Biochemist: The target is an NAD(P)-dependent oxidoreductase from the PVC group of bacteria, possibly just one domain, and the binder is an 80-residue minibinder.

Target: MQPDNDPDIGVIGLGLMGTAITERLLEAGWRPHIWNRSSEKTGPLADRGAIPSSNPIADCRRVIISLYSSDVVDEVLQKFLVALKPGQILIDTTTGSPEFSERLAARLQQQGAALLDAPISGSSEQTRRGEACVIVGGDTDSFTQCRSLWPVLGASVFHVGGSGSAARMKLVTNLVLGLNRAALAEGLVYAASQGISPSAALEVLRGSPAYSRQMDTKGSKMLASDYTVQARLTQHLKDVRLILETAAQSGLSLTLTAAHQQLLERAEILGFGAADNSAVIEAVRAGLQSDVTSH

Starting binder: MPRRVEVEVEIRENEGGDTLIVMLYVDNHIRNYEVPVSSTSSDEEIRRKAREVVEDFLRDYDSDDLTVDDLVRRIRRALQ

Computed backbone of the complex, before any changes:
């Protein structure tokens, strides 16, 4: 068997990300066998050489899963896993729970198959351009058998441990990312309190050792109070709660993350739960108003 | 500390020209570059693109293993 020489690959799910992946595969000379719950999305990709399939697991040794959540993956796979064979590798790019990935990996292993949890950090547009970052969990042999796939999925690929490790690493990255955003919000509010224009403060911060990429992606939204959704505040709060819960189970106290939870909950109370997560700055601003009224 | 870097170069052939896939392996990380080339790409163009890859990678990693000359040799070998 020569999986690196095997151009056939399954794709389960044709949302924005699954479509971008399929288009990348076609351009890279692969032969994707595609399935989506709504069959209307398969036609345009089939016109470009993709193969419509009633069950990509029956057709392909390697199968990419790109669905909305672990619950959707579980639901869809109930009807497809009857075709599971020894030696297959499922690559789950769905942003989902570490516990689900661990359970699915154990189920597949009982039948001689493997799971790679491979969440993609980046937009579907970034994936379409080959610019995304992919974090992969799973055994080294299965990871190596997909070596020709990784350049298709992203410009940067990290193999971080066994199955479920990538989903856990995504919580680690979201922890730091959220704190960087909260620190920026607090810095801009503090700058204003000191008579420094927030736009000037943002420029200095971006050119300093304090820089984080959150300043590029969220800084202007904070300055303009433009909370048009890129990523919902309520979604990040769910991750923060999960981080704190799982840290507590390990006996770990995360002081900064706990304070960040309080800011996000305040932003929800202020009505920003469905807004972009940059709206966390509104919770910081409300704290400043409270200080003024305590005189 | 300099990192050991493993280099793979593959060609993706297509109608509009070839694309070089440069895969740089360092620790648990793969850095992937798509480098457009054609059968008519000059040696100077190939060297310029190789330099861009090496310079971009070395912004993030300290390595003695990855040089422009070595990458150019690997690209030329892949194009044969």
């Amino acid at each position: 068997m020569q999986p690196d020489n095997d151009p056939d690959i399954g794709v389960i799910g044709l949302g924005l990300m699954g479509t971008a992946i399929t288009e990348r595969l076609l351009e890279a000379g692969w032969r994707p066998h595609i399935w989506n719950r709504s069959s209307e999305k398969t036609g345009p990709l089939a016109d470009r050489g993709a193969i419509p399939s009633s069950n990509p697991i029956a057709d392909c040794r390697r199968v990419i899963i790109s669905l909305y959540s672990s619950d959707v993956v579980d639901e869809v796979l109930q009807k497809f896993l009857v075709a599971l064979k020894p030696g297959q590798i499922l690559i789950d790019t769905t942003t989902g729970s570490p516990e689900f990935s661990e359970r699915l990996a154990a189920r597949l292993q009982q039948q001689g198959a493997a799971l790679l949890d491979a969440p993609i950090s980046g937009s579907s547009e970034q994936t379409r351009r080959g610019e995304a970052c992919v974090i992969v969990g799973g055994d080294t042999d299965s990871f190596t058998q997909c070596r020709s796939l990784w350049p298709v999925l992203g410009a940067s690929v990290f193999h971080v441990g066994g199955s479920g490790s990538a989903a856990r690493m995504k919580l680690v990255t979201n922890l730091v990312l959220g704190l960087n955003r909260a620190a920026l919000a607090e810095g801009l509010v503090y700058a204003a309190s000191q008579g420094i224009s927030p736009s000037a403060a943002l420029e200095v911060l971006r050119g300093s050792p304090a820089y984080s990429r959150q300043m590029d992606t969220k800084g202007s939204k904070m300055l303009a109070s433009d909370y048009t959704v890129q990523a919902r505040l309520t979604q990040h709060l769910k991750d923060v709660r999960l981080i704190l819960e799982t840290a507590a189970q390990s006996g770990l106290s995360l002081t900064l993350t706990a304070a960040h939870q309080q800011l996000l909950e305040r932003a929800e109370i202020l009505g920003f739960g469905a807004a972009d997560n940059s709206a966390v700055i509104e919770a910081v601003r409300a704290g400043l108003q409270s200080d003024v009224t305590s005189h | 500390m300099p990192r050991r870097v493993e280099v793979e170069v593959e060609i993706r052939e297509n109608e509009g020209g070839d694309t070089l896939i440069v895969m740089l392996y360092v620790d648990n990380h793969i850095r992937n570059y798509e480098v457009p080339v054609s059968s008519t790409s000059s040696d100077e163009e190939i060297r310029r693109k190789a330099r861009e890859v090496v310079e971009d990678f070395l912004r993030d990693y300290d390595s003695d293993d990855l040089t422009v000359d070595d990458l150019v040799r690997r690209i030329r070998r892949a194009l044969q």

Where do they meet?

Structural biologist: Every structure and effect on binding here comes from computation rather than experiment. The target offers a strand, S156 to H159, beside a helical surface bearing R24, A28, R147 and P151. The binder's third strand pairs with that strand and neighbouring A155 through backbone hydrogen bonds, while side chains from its first two strands meet the helices.

Biochemist: What does E8D do in the binder's first strand?

Structural biologist: It comes out behind the starting design in the prediction. E8 forms a salt bridge with target R147, whereas D8 hardly reaches it. Aspartate keeps the charge but is one methylene shorter, so reach may be the problem. New contacts elsewhere, binder Y25 with target R147 and binder H29 with target V157, don't compensate. The start remains our baseline, the best design so far.

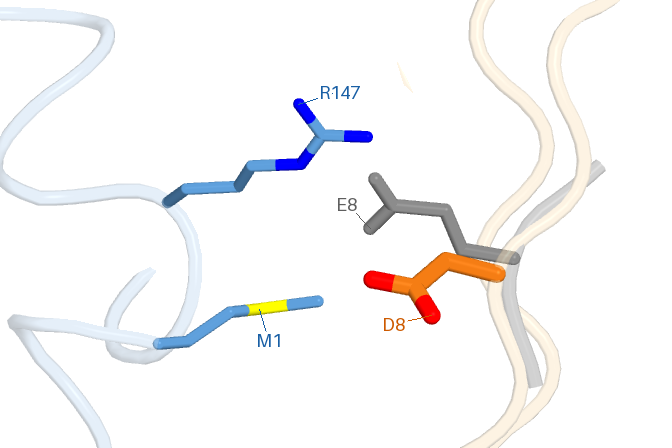
E8D, with the old side chain gray, the new one orange, and target M1 and R147 blue. In every panel, a dashed line is a polar contact in that particular model; the text follows the consensus of the predictions, so the two can differ.

Biochemist: And E34K, in the third strand?

Structural biologist: Predicted affinity falls sharply. E34 makes a salt bridge with target R24, and the lysine variant cannot be placed reliably on the target. Reversing the charge probably turns attraction into repulsion. E34 stays.

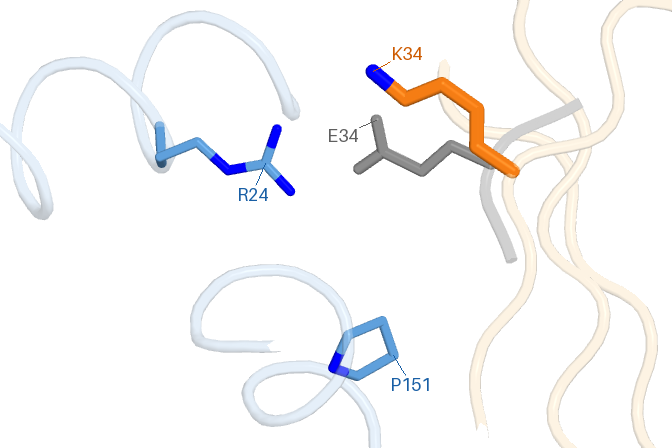
E34K with target R24 and P151.

Biochemist: What about R12W, in the first strand?

Structural biologist: This variant comes out ahead in the prediction and becomes the baseline. R12 rests against target A28 but holds its positive charge near target R24. W12 lies against target R24, A28, P151 and V152, so it plausibly both relieves repulsion and covers a largely nonpolar patch. Elsewhere, binder E10 and N14 gain hydrogen bonds to target S148 and the E27 backbone, respectively, and binder I30 meets target W150.

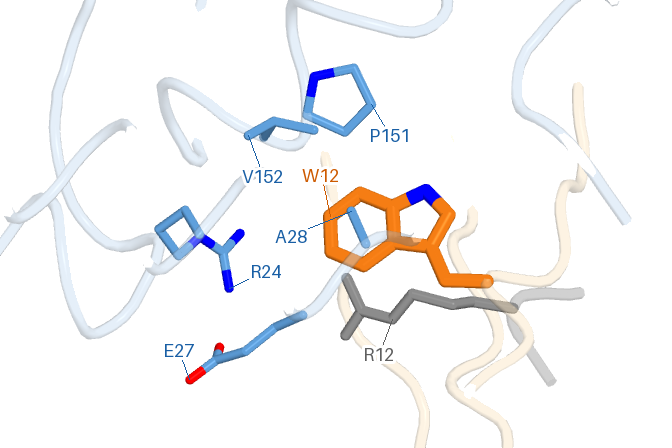
R12W with target R24, E27, A28, P151 and V152.

Biochemist: How does the loop mutation S38T fare?

Structural biologist: Predicted affinity is essentially unchanged. Neither serine nor threonine keeps up any contact with the target, so the added methyl group presumably has nothing to act on. The baseline keeps S38.

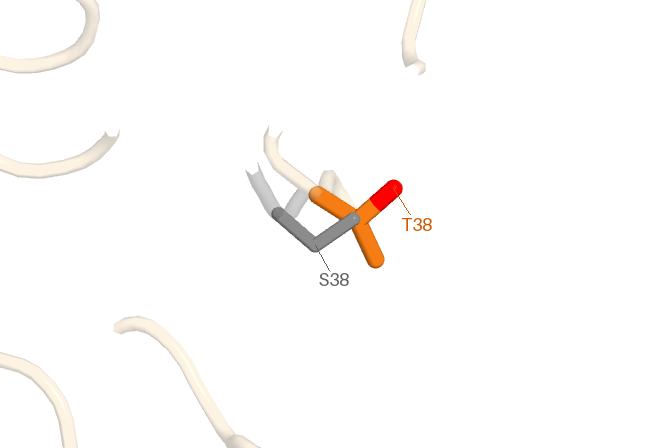
S38T, with no target residue near enough to draw.

Biochemist: What happens with R31H, in the third strand?

Structural biologist: The prediction puts it far behind, so R31 stays. Arginine only grazes target A155, yet the histidine variant has no dependable bound arrangement. That slight contact doesn't explain so large a loss.

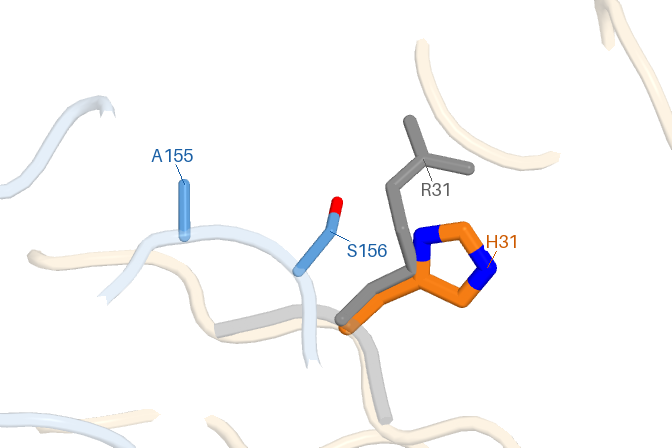
R31H beside target A155 and S156.

Biochemist: And I11L, in the first strand?

Structural biologist: It comes out level with the baseline in the prediction. Both residues merely brush target M1, and exchanging similar hydrophobic side chains at the fringe seems to matter little. I11 is retained.

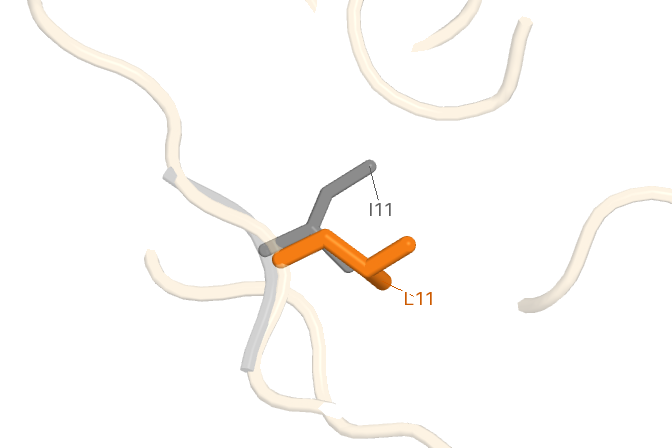
I11L, with no target residue close enough to show.

Biochemist: What does Y25N do in the second strand?

Structural biologist: Predicted affinity falls steeply, and the mutation is dropped. Y25 has only a glancing contact with target R147, but with asparagine the binder's placement becomes uncertain. The contacts don't account for this. Tyrosine suits a strand better than asparagine does, so it might support the binder's own sheet.

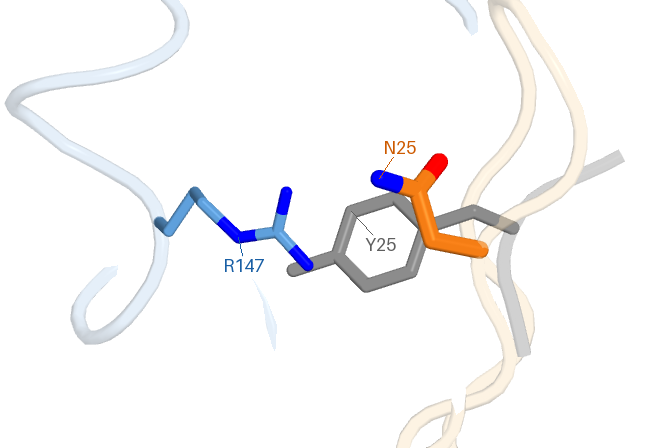
Y25N near target R147.

Biochemist: How about N32E, in the third strand?

Structural biologist: That lands far behind in the prediction. N32 nestles against target P151 and A155, pairs backbones with A155, and hydrogen bonds to the backbone of target G154. Glutamate gives no trustworthy complex. Its side chain is longer, charged and unable to donate a hydrogen bond, and any of these could hurt. N32 stays.

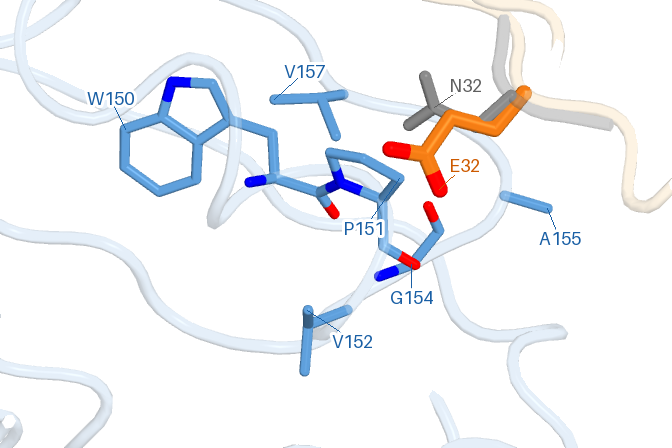
N32E laid onto the earlier design's pose, with target residues including P151, G154 and A155.

Biochemist: And N32V at the same position?

Structural biologist: Predicted affinity falls a long way, leaving the baseline as it is. Valine preserves the packing against target P151 and A155 and the backbone pairing, but cannot make the bond to target G154. Binder E10 also loses target S148, and binder I21 loses target P151. Nonpolar packing apparently cannot replace the amide's hydrogen bond.

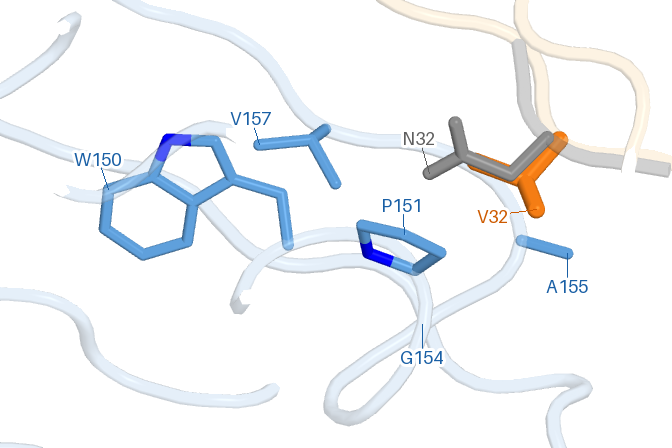
N32V with target W150, P151, G154, A155 and V157.

Biochemist: Back in the first strand, what about W12L?

Structural biologist: It comes out far behind in the prediction, so W12 stays. Tryptophan spans target R24, A28, P151 and V152, while the leucine variant finds no convincing position. Leucine is uncharged too, so avoiding repulsion seems insufficient. The broad indole ring probably matters for bridging the two helices.

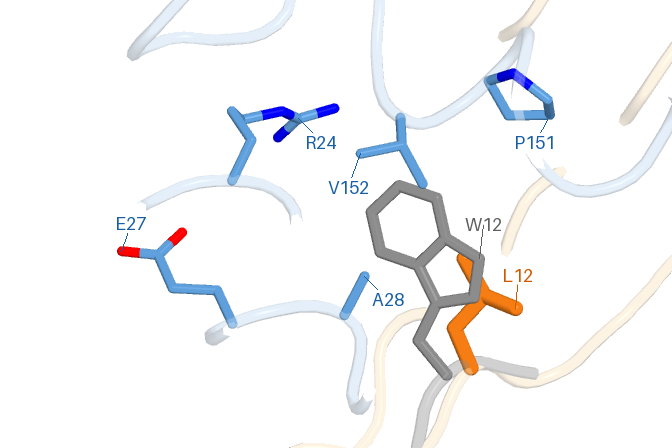
W12L with target R24, E27, A28, P151 and V152.

Biochemist: What does N32D do in the third strand?

Structural biologist: It brings a large fall in predicted affinity and isn't kept. The variant has no reliable placement. Aspartate is nearly asparagine's shape, so excess length isn't the issue here. More likely, the group that donates a hydrogen bond to target G154 gives way to a negative charge facing backbone oxygen.

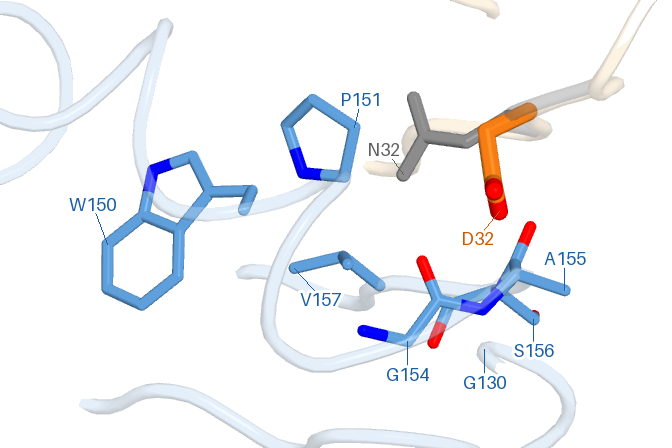
N32D laid onto the earlier design's pose, with target residues including P151, G154 and A155.

Biochemist: How does E8D fare on the baseline containing W12?

Structural biologist: Predicted affinity holds about steady, and E8 is retained. The salt bridge with target R147 again dwindles to a marginal contact, yet the earlier penalty is absent. Perhaps the interface with W12 depends less on that bridge. A mutation's cost can vary with its background.

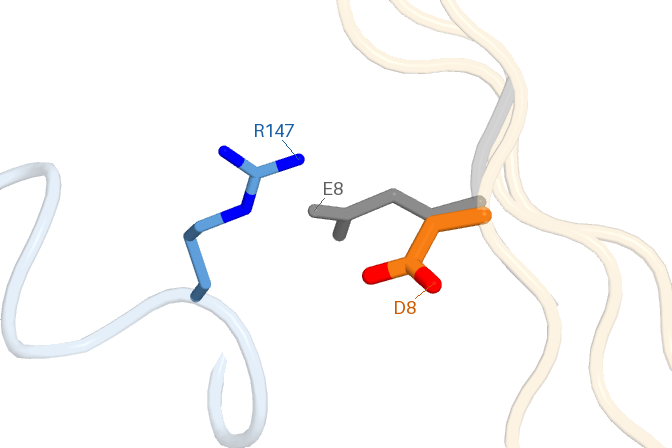
E8D beside target R147.

Biochemist: And E13R, also in the first strand?

Structural biologist: Predicted affinity rises, and R13 joins W12 in the baseline. E13 lies against target M1 and hydrogen bonds to its backbone, whereas R13 only skims target G29. The contacts don't explain the gain. A longer-range effect of reversing the charge is possible, but that is conjecture.

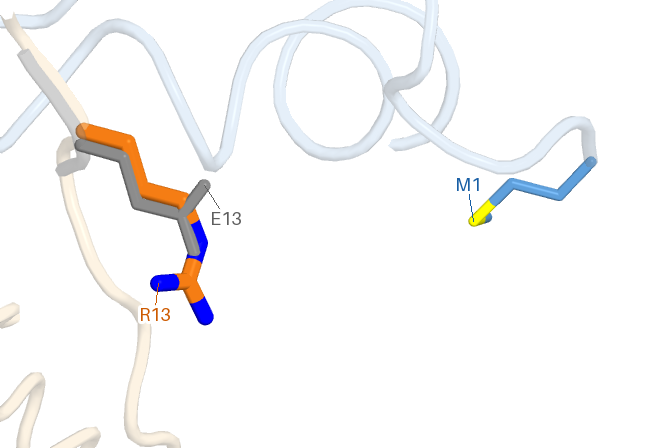
E13R with target M1.

Biochemist: What about H29F, in the third strand?

Structural biologist: The variant comes out behind in the prediction. H29 hydrogen bonds to target S156 and leans on target F158. Phenylalanine touches both but gives up the hydrogen bond. Although binder I30 gains packing with target V157 and binder R31 bonds to target S156, a ring with polar nitrogens seems better suited here. H29 stays.

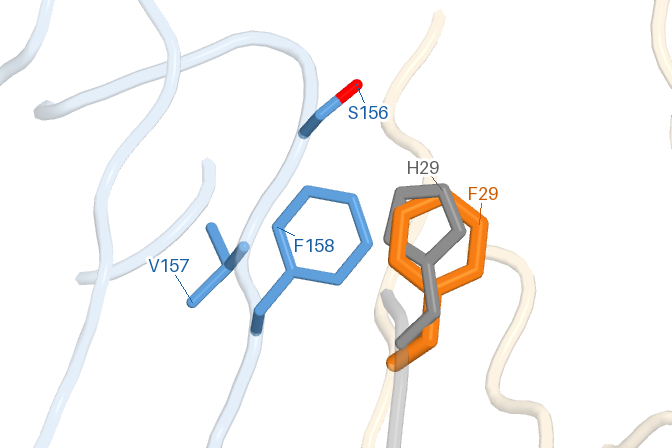
H29F with target S156, V157 and F158.

Biochemist: What happens with N32K, further along that strand?

Structural biologist: Predicted affinity falls far below the baseline, which keeps N32. Lysine retains the contacts with target P151 and A155, but trades the G154 bond for bonds to the target backbone at G130 and P151. It also brings positive charge near target R24, probably at a cost. Binder E10, N14 and I21 lose their contacts with target S148, E27 and P151, respectively.

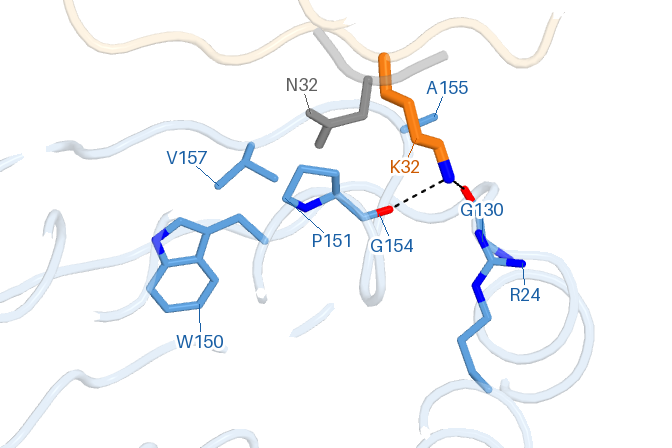
N32K with target residues including R24, G130, P151 and G154.

Biochemist: And N32R?

Structural biologist: It also comes out far behind in the prediction and is set aside. Arginine makes the same exchange of hydrogen bonds as lysine and likewise approaches target R24. It adds packing against target G130, and binder H29 meets target V157, but binder E10 and I21 again lose their partners. No replacement at this position shows the bond to target G154, which suggests that a compact, neutral donor fits best.

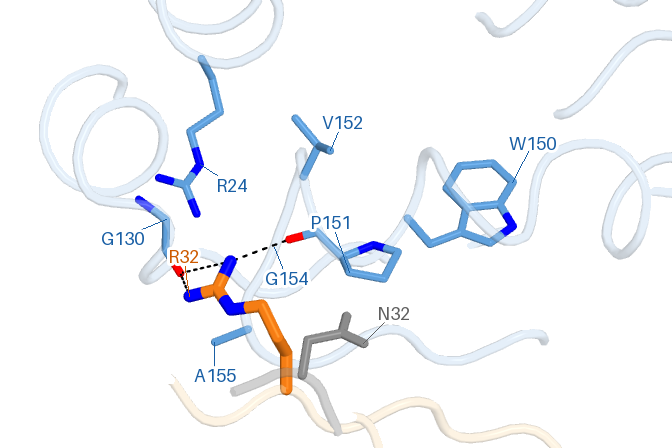
N32R with target residues including R24, G130, P151 and A155.

Biochemist: What does Y25K do in the second strand?

Structural biologist: Predicted affinity falls, so Y25 stays. Tyrosine's light touch on target R147 gives way to no lasting contact, and binder I30 loses target W150. Repulsion from R147 could contribute, but wouldn't explain the larger loss with neutral asparagine. An indirect supporting role for the aromatic ring would fit both variants.

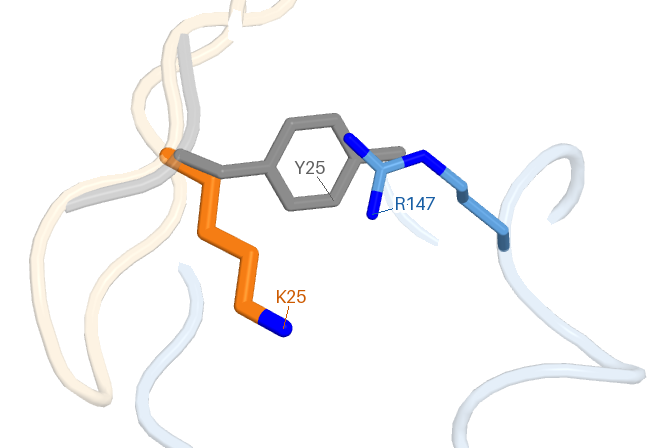
Y25K near target R147.

Biochemist: Which design is best overall?

Structural biologist: The one carrying R12W and E13R, which comes out far ahead of the start in the prediction and has a confidently modelled interface.

Final binder: MPRRVEVEVEIWRNEGGDTLIVMLYVDNHIRNYEVPVSSTSSDEEIRRKAREVVEDFLRDYDSDDLTVDDLVRRIRRALQ

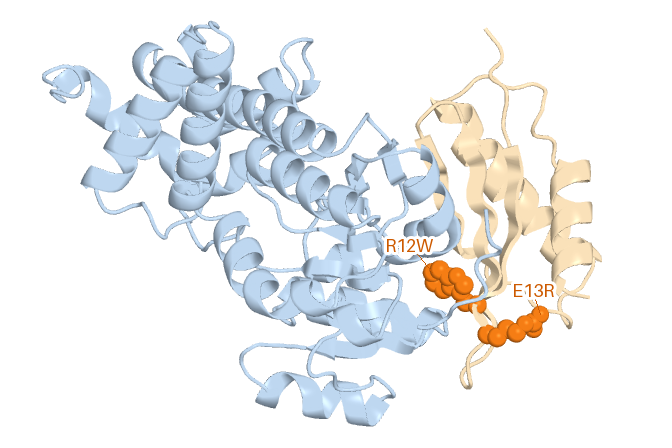
The whole final complex, with the target pale blue, the binder pale orange, and the side chains changed by R12W and E13R as orange spheres.

Biochemist: So what does this target want from a binder?

Structural biologist: The predictions favor a strand paired with the target's own, with binder N28, I30 and N32 bonding backbone to backbone with target H159, V157 and A155. Along it, they prefer asparagine at 32 for the bond to target G154, and histidine at 29 for combining a hydrogen bond with ring packing.

Over the helices, they favor a broad aromatic side chain at binder position 12, with I21 and M23, both untested, adding hydrophobic cover for target P151. Binder E34 pairs with target R24 and E8 with target R147, though shortening E8 matters little once W12 is present. They also prefer R13, Y25 and R31 in the binder, for reasons the contacts leave open.

They argue against positive charge near target R24, shrinking W12 to leucine, and charged or purely nonpolar replacements for N32. They also warn against treating a residue as dispensable just because it makes little contact with the target.